Designing a minibinder against a Lentilactobacillus universal stress protein

An exposed β-strand poses a double chemical problem: a binder must line up with its backbone hydrogen-bonding groups while fitting side chains against the nonpolar surface alongside. Here the strand belongs to a universal stress protein from Lentilactobacillus, and the binder has 65 residues. All structures and binding outcomes below are computer predictions, not measurements.

Target sequence: MLDFNYSNILVGIDGSKTAAKAVRQAITIAEHNHAKLTIVAIINDREILGVSKAALIGFGNVNQSTIDEVKSRFQRLVHKYELMAKDRGLAVSAFVTSGDPKNKLAHELVDDEHVDAIVVGATGANFVDRMTMGSTAAFVIAQAPCDVFVVHRD

Starting binder: QYPSIEELISKIREAVKAKGSKELEEQFNELLKQYEDAHKFLKGKGIAFISYKMARELLEKVRSQ

Computed backbone of the complex, before any changes:
Amino acid sequence: MLDFNYSNILVGIDGSKTAAKAVRQAITIAEHNHAKLTIVAIINDREILGVSKAALIGFGNVNQSTIDEVKSRFQRLVHKYELMAKDRGLAVSAFVTSGDPKNKLAHELVDDEHVDAIVVGATGANFVDRMTMGSTAAFVIAQAPCDVFVVHRD
Amino acid sequence: QYPSIEELISKIREAVKAKGSKELEEQFNELLKQYEDAHKFLKGKGIAFISYKMARELLEKVRSQ
């Protein structure tokens, strides 16, 4: 399984335990293939809307410092994983971006980073307690024009 | 624009049916199992994998016969 000839591996994270496992698997695969690893956190529109909704129901105005705190959390998370990957000797690109996670992972980042394998967790941080695959992972499996590894095990 | 794995599976299904080759049917069934396992994920195996490369290669193989 780890004998694939990959050059560019992408892993998407969202702070869940499944994402942590996905990063560890992506590091192992990249190390074995001597591949570049791209680690991305995508701030989705639902999370931003949730902050705006809280302001509307009377907890005061949502200010820029609240939005900046969300971004800082994802930046710290991505940096943590970047350090883990660099410690293993990998060429790493790690960043936070905003947008639709489905389109970012399955299309935009695959094209922009010349990705030939994606690693995703089966469930995300906003997973409701059901035994179903997350909508982002399902979309990536169905739509991405590259190999896909789906990591599960809560 | 690259086709999706679903588009590749559809094209392979039609081409394999037309050829009637048992070998090609078995390779297609392996690909289908990967796709189904990746989607359902209810068995808890840790990692599921689907190979876009295998799908492309199978379609090319079917079309060259």

The binder's short strand and the residue before it pair with target Val148, Val150 and His152, while its first two helices rest against target Ile141 and Ala142. Each variant is built on the template, the best design so far. Residues belong to the binder unless marked as the target's.

1. Ala38 to Phe changes a helix 2 residue touching target Ile141, and Ala48 to Phe changes a strand residue paired with target Val150. Predicted affinity falls sharply. No reliable binding arrangement emerges, perhaps because one or both rings cannot fit where a methyl group sat.

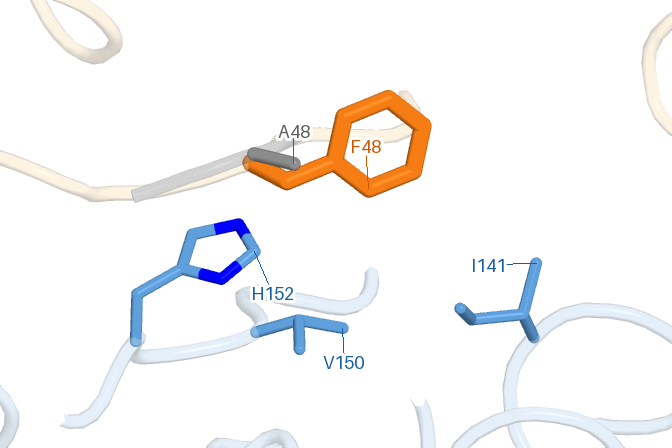
Ala48 to Phe, with the old side chain gray, the new one orange, and target Ile141, Val150 and His152 blue. Dashes in these pictures mark polar contacts in a single prediction; only those that persist from model to model count as bonds in the text.

2. His39, against target Ile141, goes to Tyr, and loop residue Ser51, grazing target Asp147, also goes to Tyr. The pair is predicted to be very harmful, leaving the binder's placement uncertain. Added bulk at either site could be responsible.

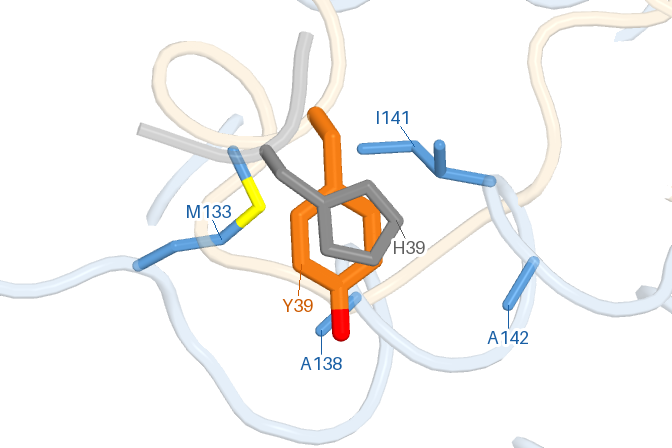
His39 to Tyr, overlaid on the template's pose near target Met133, Ile141 and Ala142.

3. Ile5 to Leu alters a helix 1 contact with target Ala142, while Lys53 to Leu alters a helix 3 residue whose backbone bonds to target Asp147. Computed binding goes far down, with no dependable pose. Changed branching at 5 or lost charge near the aspartate may matter.

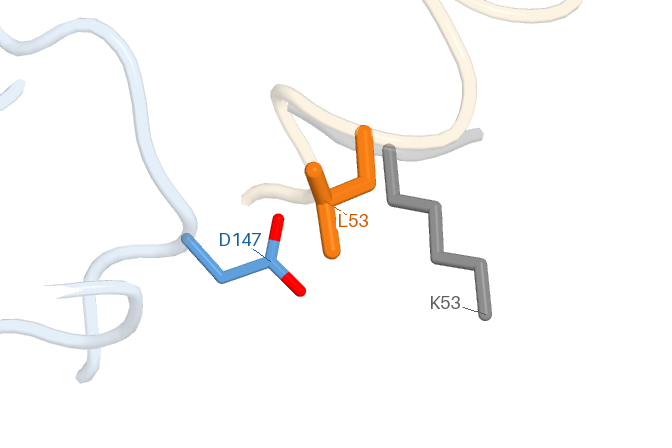
Lys53 to Leu beside target Asp147.

4. Ile5 to Arg and His39 to Ile replace residues resting on target Ala142 and Ile141, respectively. Together they are predicted to diminish binding. Neither new residue holds a steady contact, and the binder shifts. Contacts form elsewhere, including Leu42 with target Phe149, but apparently do not repay the packing lost by Ser4, Glu6 and Ala38.

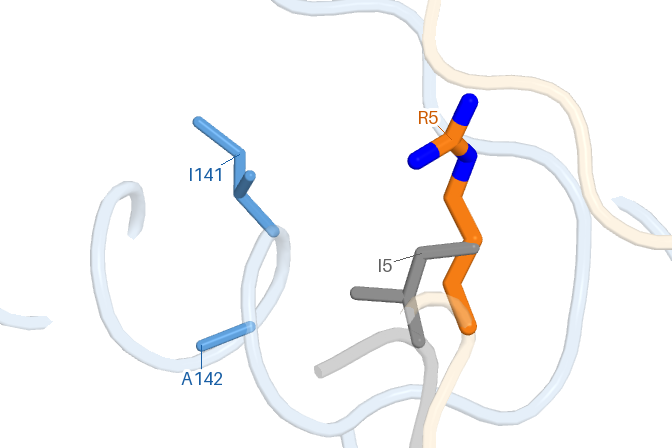
Ile5 to Arg near target Ile141 and Ala142.

5. Tyr2, lying on target Pro145, goes to Ile, and Ser51, at the fringe of target Asp147, goes to His. This is predicted to destabilize the complex greatly, and no clear pose remains. Aromatic rings stack well on proline, so losing one may be costly, as may crowding at 51.

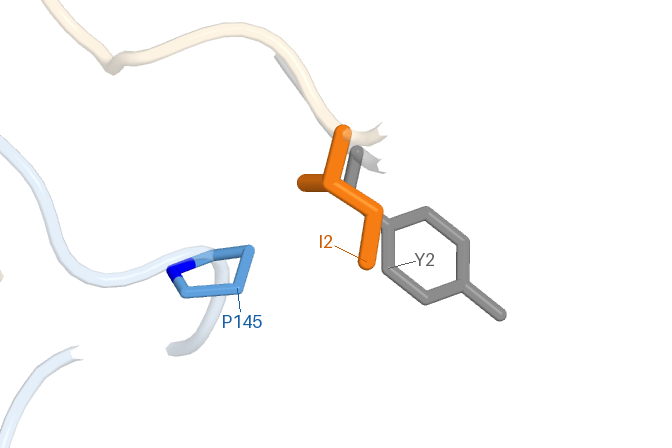
Tyr2 to Ile, overlaid on the template's pose at target Pro145.

6. Ile5 to Met changes the contact with target Ala142, and Ser21 to Asp changes a loop residue with no steady target partner. Predicted affinity rises, and this variant becomes the template. Met5 still touches target Ala142, and both Met5 and Glu6 now form backbone hydrogen bonds to it. Flexible, unbranched methionine may let the helix end settle, though Asp21 could also contribute.

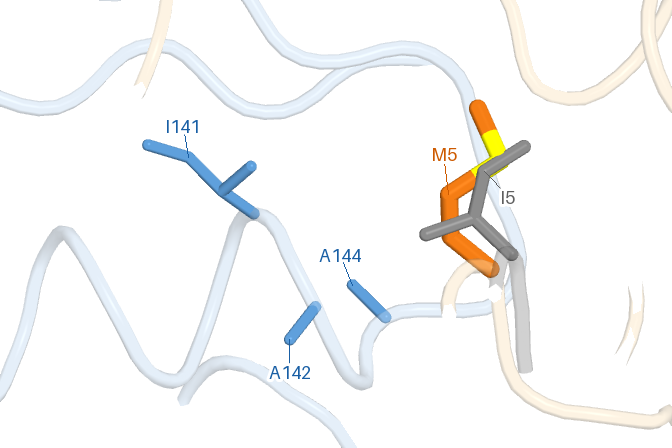
Ile5 to Met near target Ile141, Ala142 and Ala144.

7. Tyr35 to Phe removes a hydroxyl from a helix 2 ring touching target Ile141 and Ala142, while Lys53 to Gln removes a charge beside target Asp147. Computed binding goes up, so both are carried forward. Phe35 stays on target Ile141, Gln53 keeps the backbone bond, and His39 gains target Met133, although Ala38 and Ile50 each lose some packing. A less polar ring may suit this hydrophobic patch, but the two effects cannot be separated.

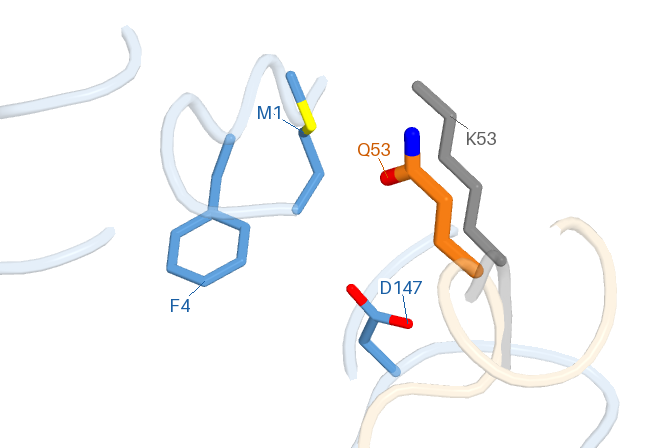
Lys53 to Gln with target Met1, Phe4 and Asp147.

8. Glu6, hydrogen-bonded to target Ala142 and Gln143, goes to Lys, and His39, against target Met133, goes to Asn. The combination is predicted to be harmful. Lys6 keeps only the backbone bond to target Ala142, and Asn39 scarcely reaches target Met133. These losses seem to outweigh new contacts made by residues 41 to 43.

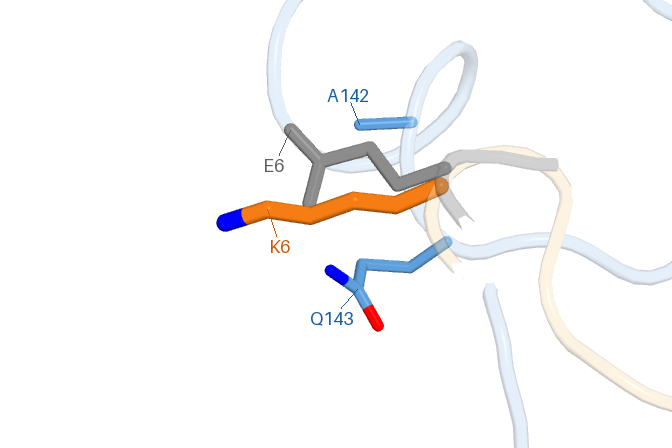
Glu6 to Lys beside target Ala142 and Gln143.

9. Phe35 to Leu replaces the ring on target Ile141, and Ser51 to Asn enlarges the residue brushing target Asp147. Predicted affinity falls steeply, and the binder cannot be placed with confidence. Leucine may cover the patch poorly, or the loop may need a small residue.

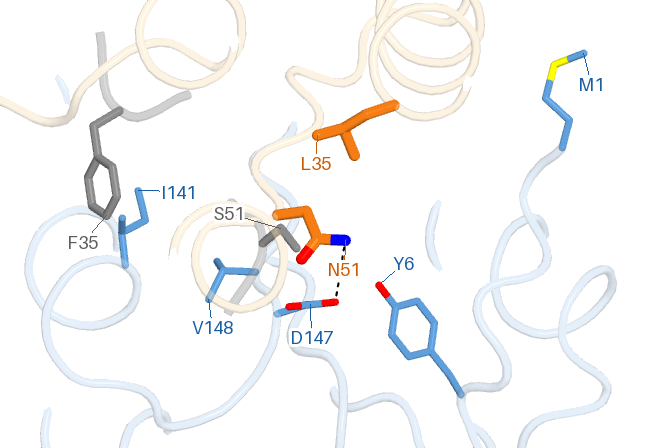
Ser51 to Asn and Phe35 to Leu, with target Ile141, Asp147 and Val148.

10. Ile50, which touches target Ile141 and pairs with target Val148, goes to Trp. Gln53, backbone-bonded to target Asp147, goes to Tyr. These substitutions are predicted to diminish binding severely. There is no trustworthy pose to inspect, but the large rings could obstruct strand pairing.

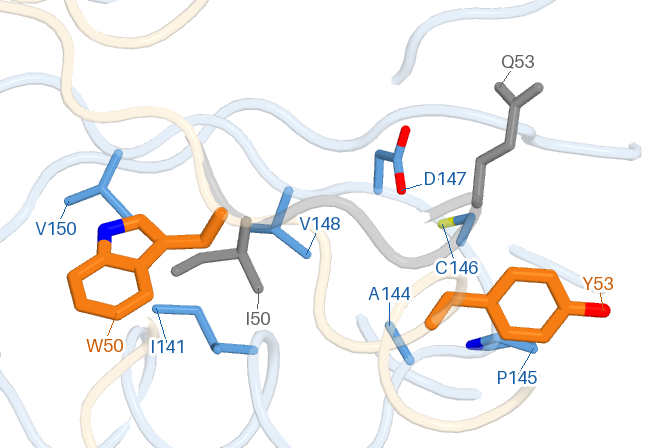
Ile50 to Trp and Gln53 to Tyr, with target Ile141, Asp147, Val148 and Val150.

11. Ala38 to Ser and Lys43 to Asp alter light contacts, the first with target Met133 and His152, the second with target Asp154. Computed binding goes down markedly. Ser38 only grazes target Ile141, Asp43 has no steady partner, and His39 loses target Met133. Repulsion between the aspartates, or a hydroxyl in nonpolar surroundings, could explain this.

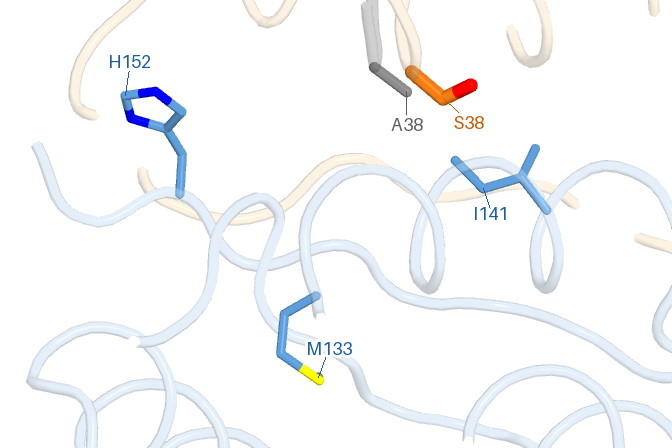
Ala38 to Ser near target Met133, Ile141 and His152.

12. Met5 to Asn changes the residue on target Ala142. Tyr52 to Leu changes a helix 3 residue that covers target Pro145 and Cys146 and bonds through its backbone to target Asp147. The pair is predicted to be highly destabilizing, with no reliable pose. Either substitution plausibly sacrifices nonpolar packing.

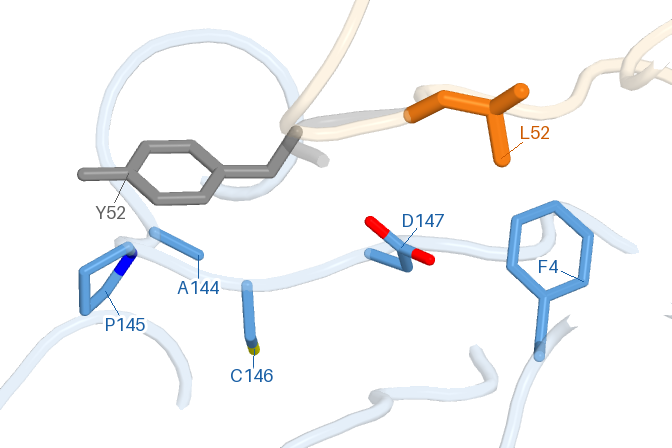
Tyr52 to Leu near target Phe4, Pro145, Cys146 and Asp147.

13. Loop residue Phe41, skimming target Met131, His152 and Asp154, goes to Leu. Strand residue Ile47, against target Gln25, Phe149 and Val151, goes to Val. The changes are predicted to boost binding, and both enter the template. Leu41 nestles against target His152 and Val47 keeps the same partners, while Met5 loses its packing on target Ala142. The smaller side chains may fit this end of the strand more comfortably.

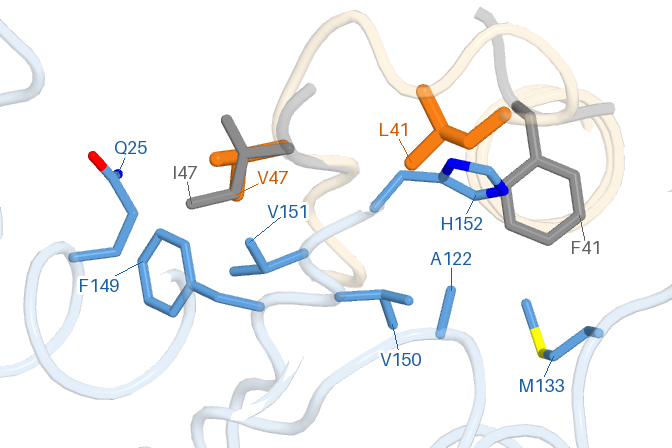
Ile47 to Val and Phe41 to Leu, with target Gln25, Phe149, Val151 and His152.

14. Glu6 to Leu replaces a hydrogen-bond partner of target Ala142 and Gln143, and Tyr52 to Leu replaces the ring over target Pro145 and Cys146. Predicted affinity falls a long way, and the pose becomes uncertain. A second loss involving Leu52 suggests that the ring matters, although neither variant isolates it.

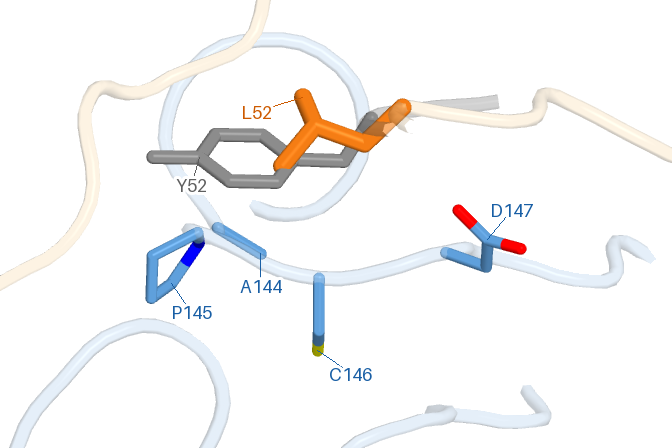
Tyr52 to Leu beside target Ala144, Pro145, Cys146 and Asp147.

15. Leu41, against target His152, goes to Glu, and Ser51, just reaching target Asp147, goes to Ile. The result is predicted to be very harmful, with no convincing placement. Burying a charge at 41 may be costly, and every replacement of Ser51 has accompanied a large loss, hinting at a constrained loop.

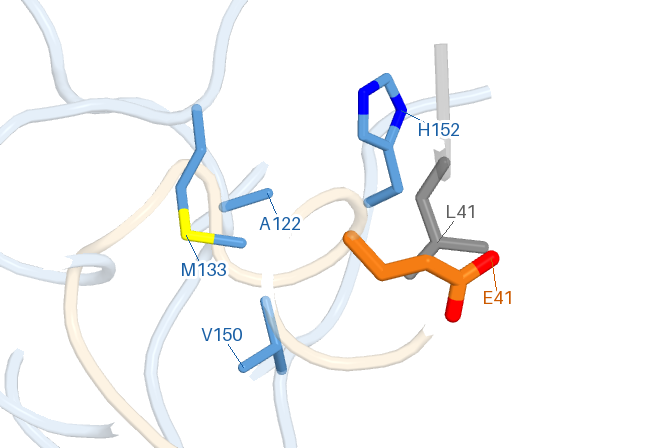
Leu41 to Glu, overlaid on the template's pose near target Met133, Val150 and His152.

16. Ile50 to Tyr changes the strand residue meeting target Ile141 and Val148, and Met54 to Arg changes a helix 3 residue without steady target contact. Computed binding goes down sharply. Tyr50 keeps those contacts and adds target Val150, Arg54 reaches target Leu2, and Met5 and Leu42 gain contacts, but Phe35 leaves target Ile141. Tyrosine may displace Phe35, though the contacts alone do not explain so large a loss.

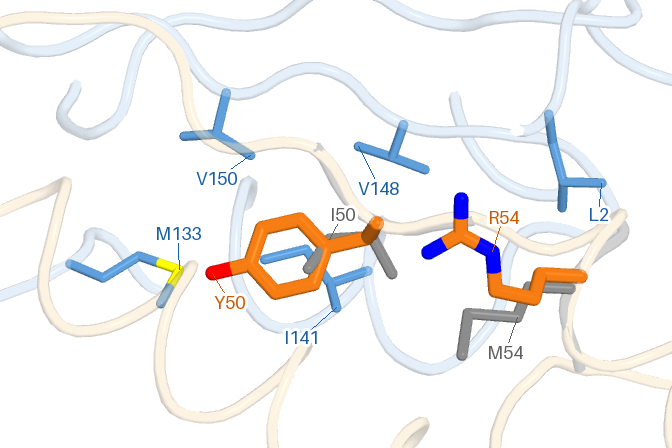
Ile50 to Tyr and Met54 to Arg, with target Leu2, Ile141, Val148 and Val150.

The best design overall is variant 13, carrying Met5, Asp21, Phe35, Leu41, Val47 and Gln53. It is predicted to bind far better than the starting binder, and its interface is modelled with confidence.

Final binder: QYPSMEELISKIREAVKAKGDKELEEQFNELLKQFEDAHKLLKGKGVAFISYQMARELLEKVRSQ

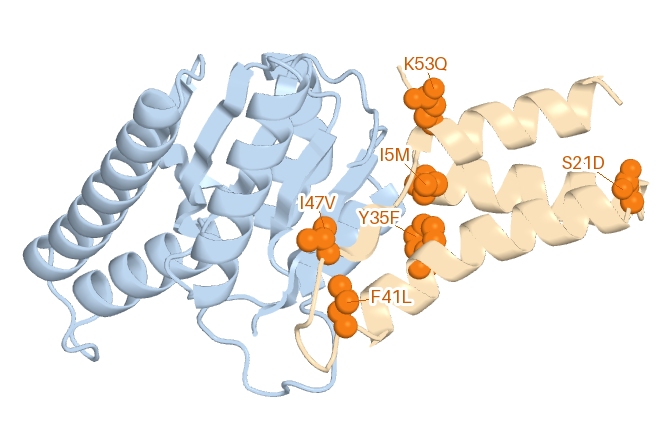
The final complex, with the target pale blue, the binder pale orange and side chains that differ from the start as orange spheres.

The predictions favor a binder that pairs with the target strand through the backbones of Gly46, Ala48 and Ile50, with further backbone bonds from Tyr52 and Gln53 to target Asp147. Around this core they favor moderate aliphatic side chains: Leu41 on target His152, Val47 on target Phe149 and Val151, and Ile50 on target Ile141. Aromatic rings supply further cover, with Phe35 on target Ile141, Tyr2 and Tyr52 on target Pro145, and the unvaried Phe49 on target Phe4 and Phe149. The preferred design also has Met at 5, Glu6 bonded to target Ala142 and Gln143, and His39 against target Met133.

The predictions disfavor large rings at 38, 48 and 50, leucine at 35 or 52, acids at 41 or 43, and larger replacements for Ser51. Because all substitutions come in pairs, each single-position preference remains an inference.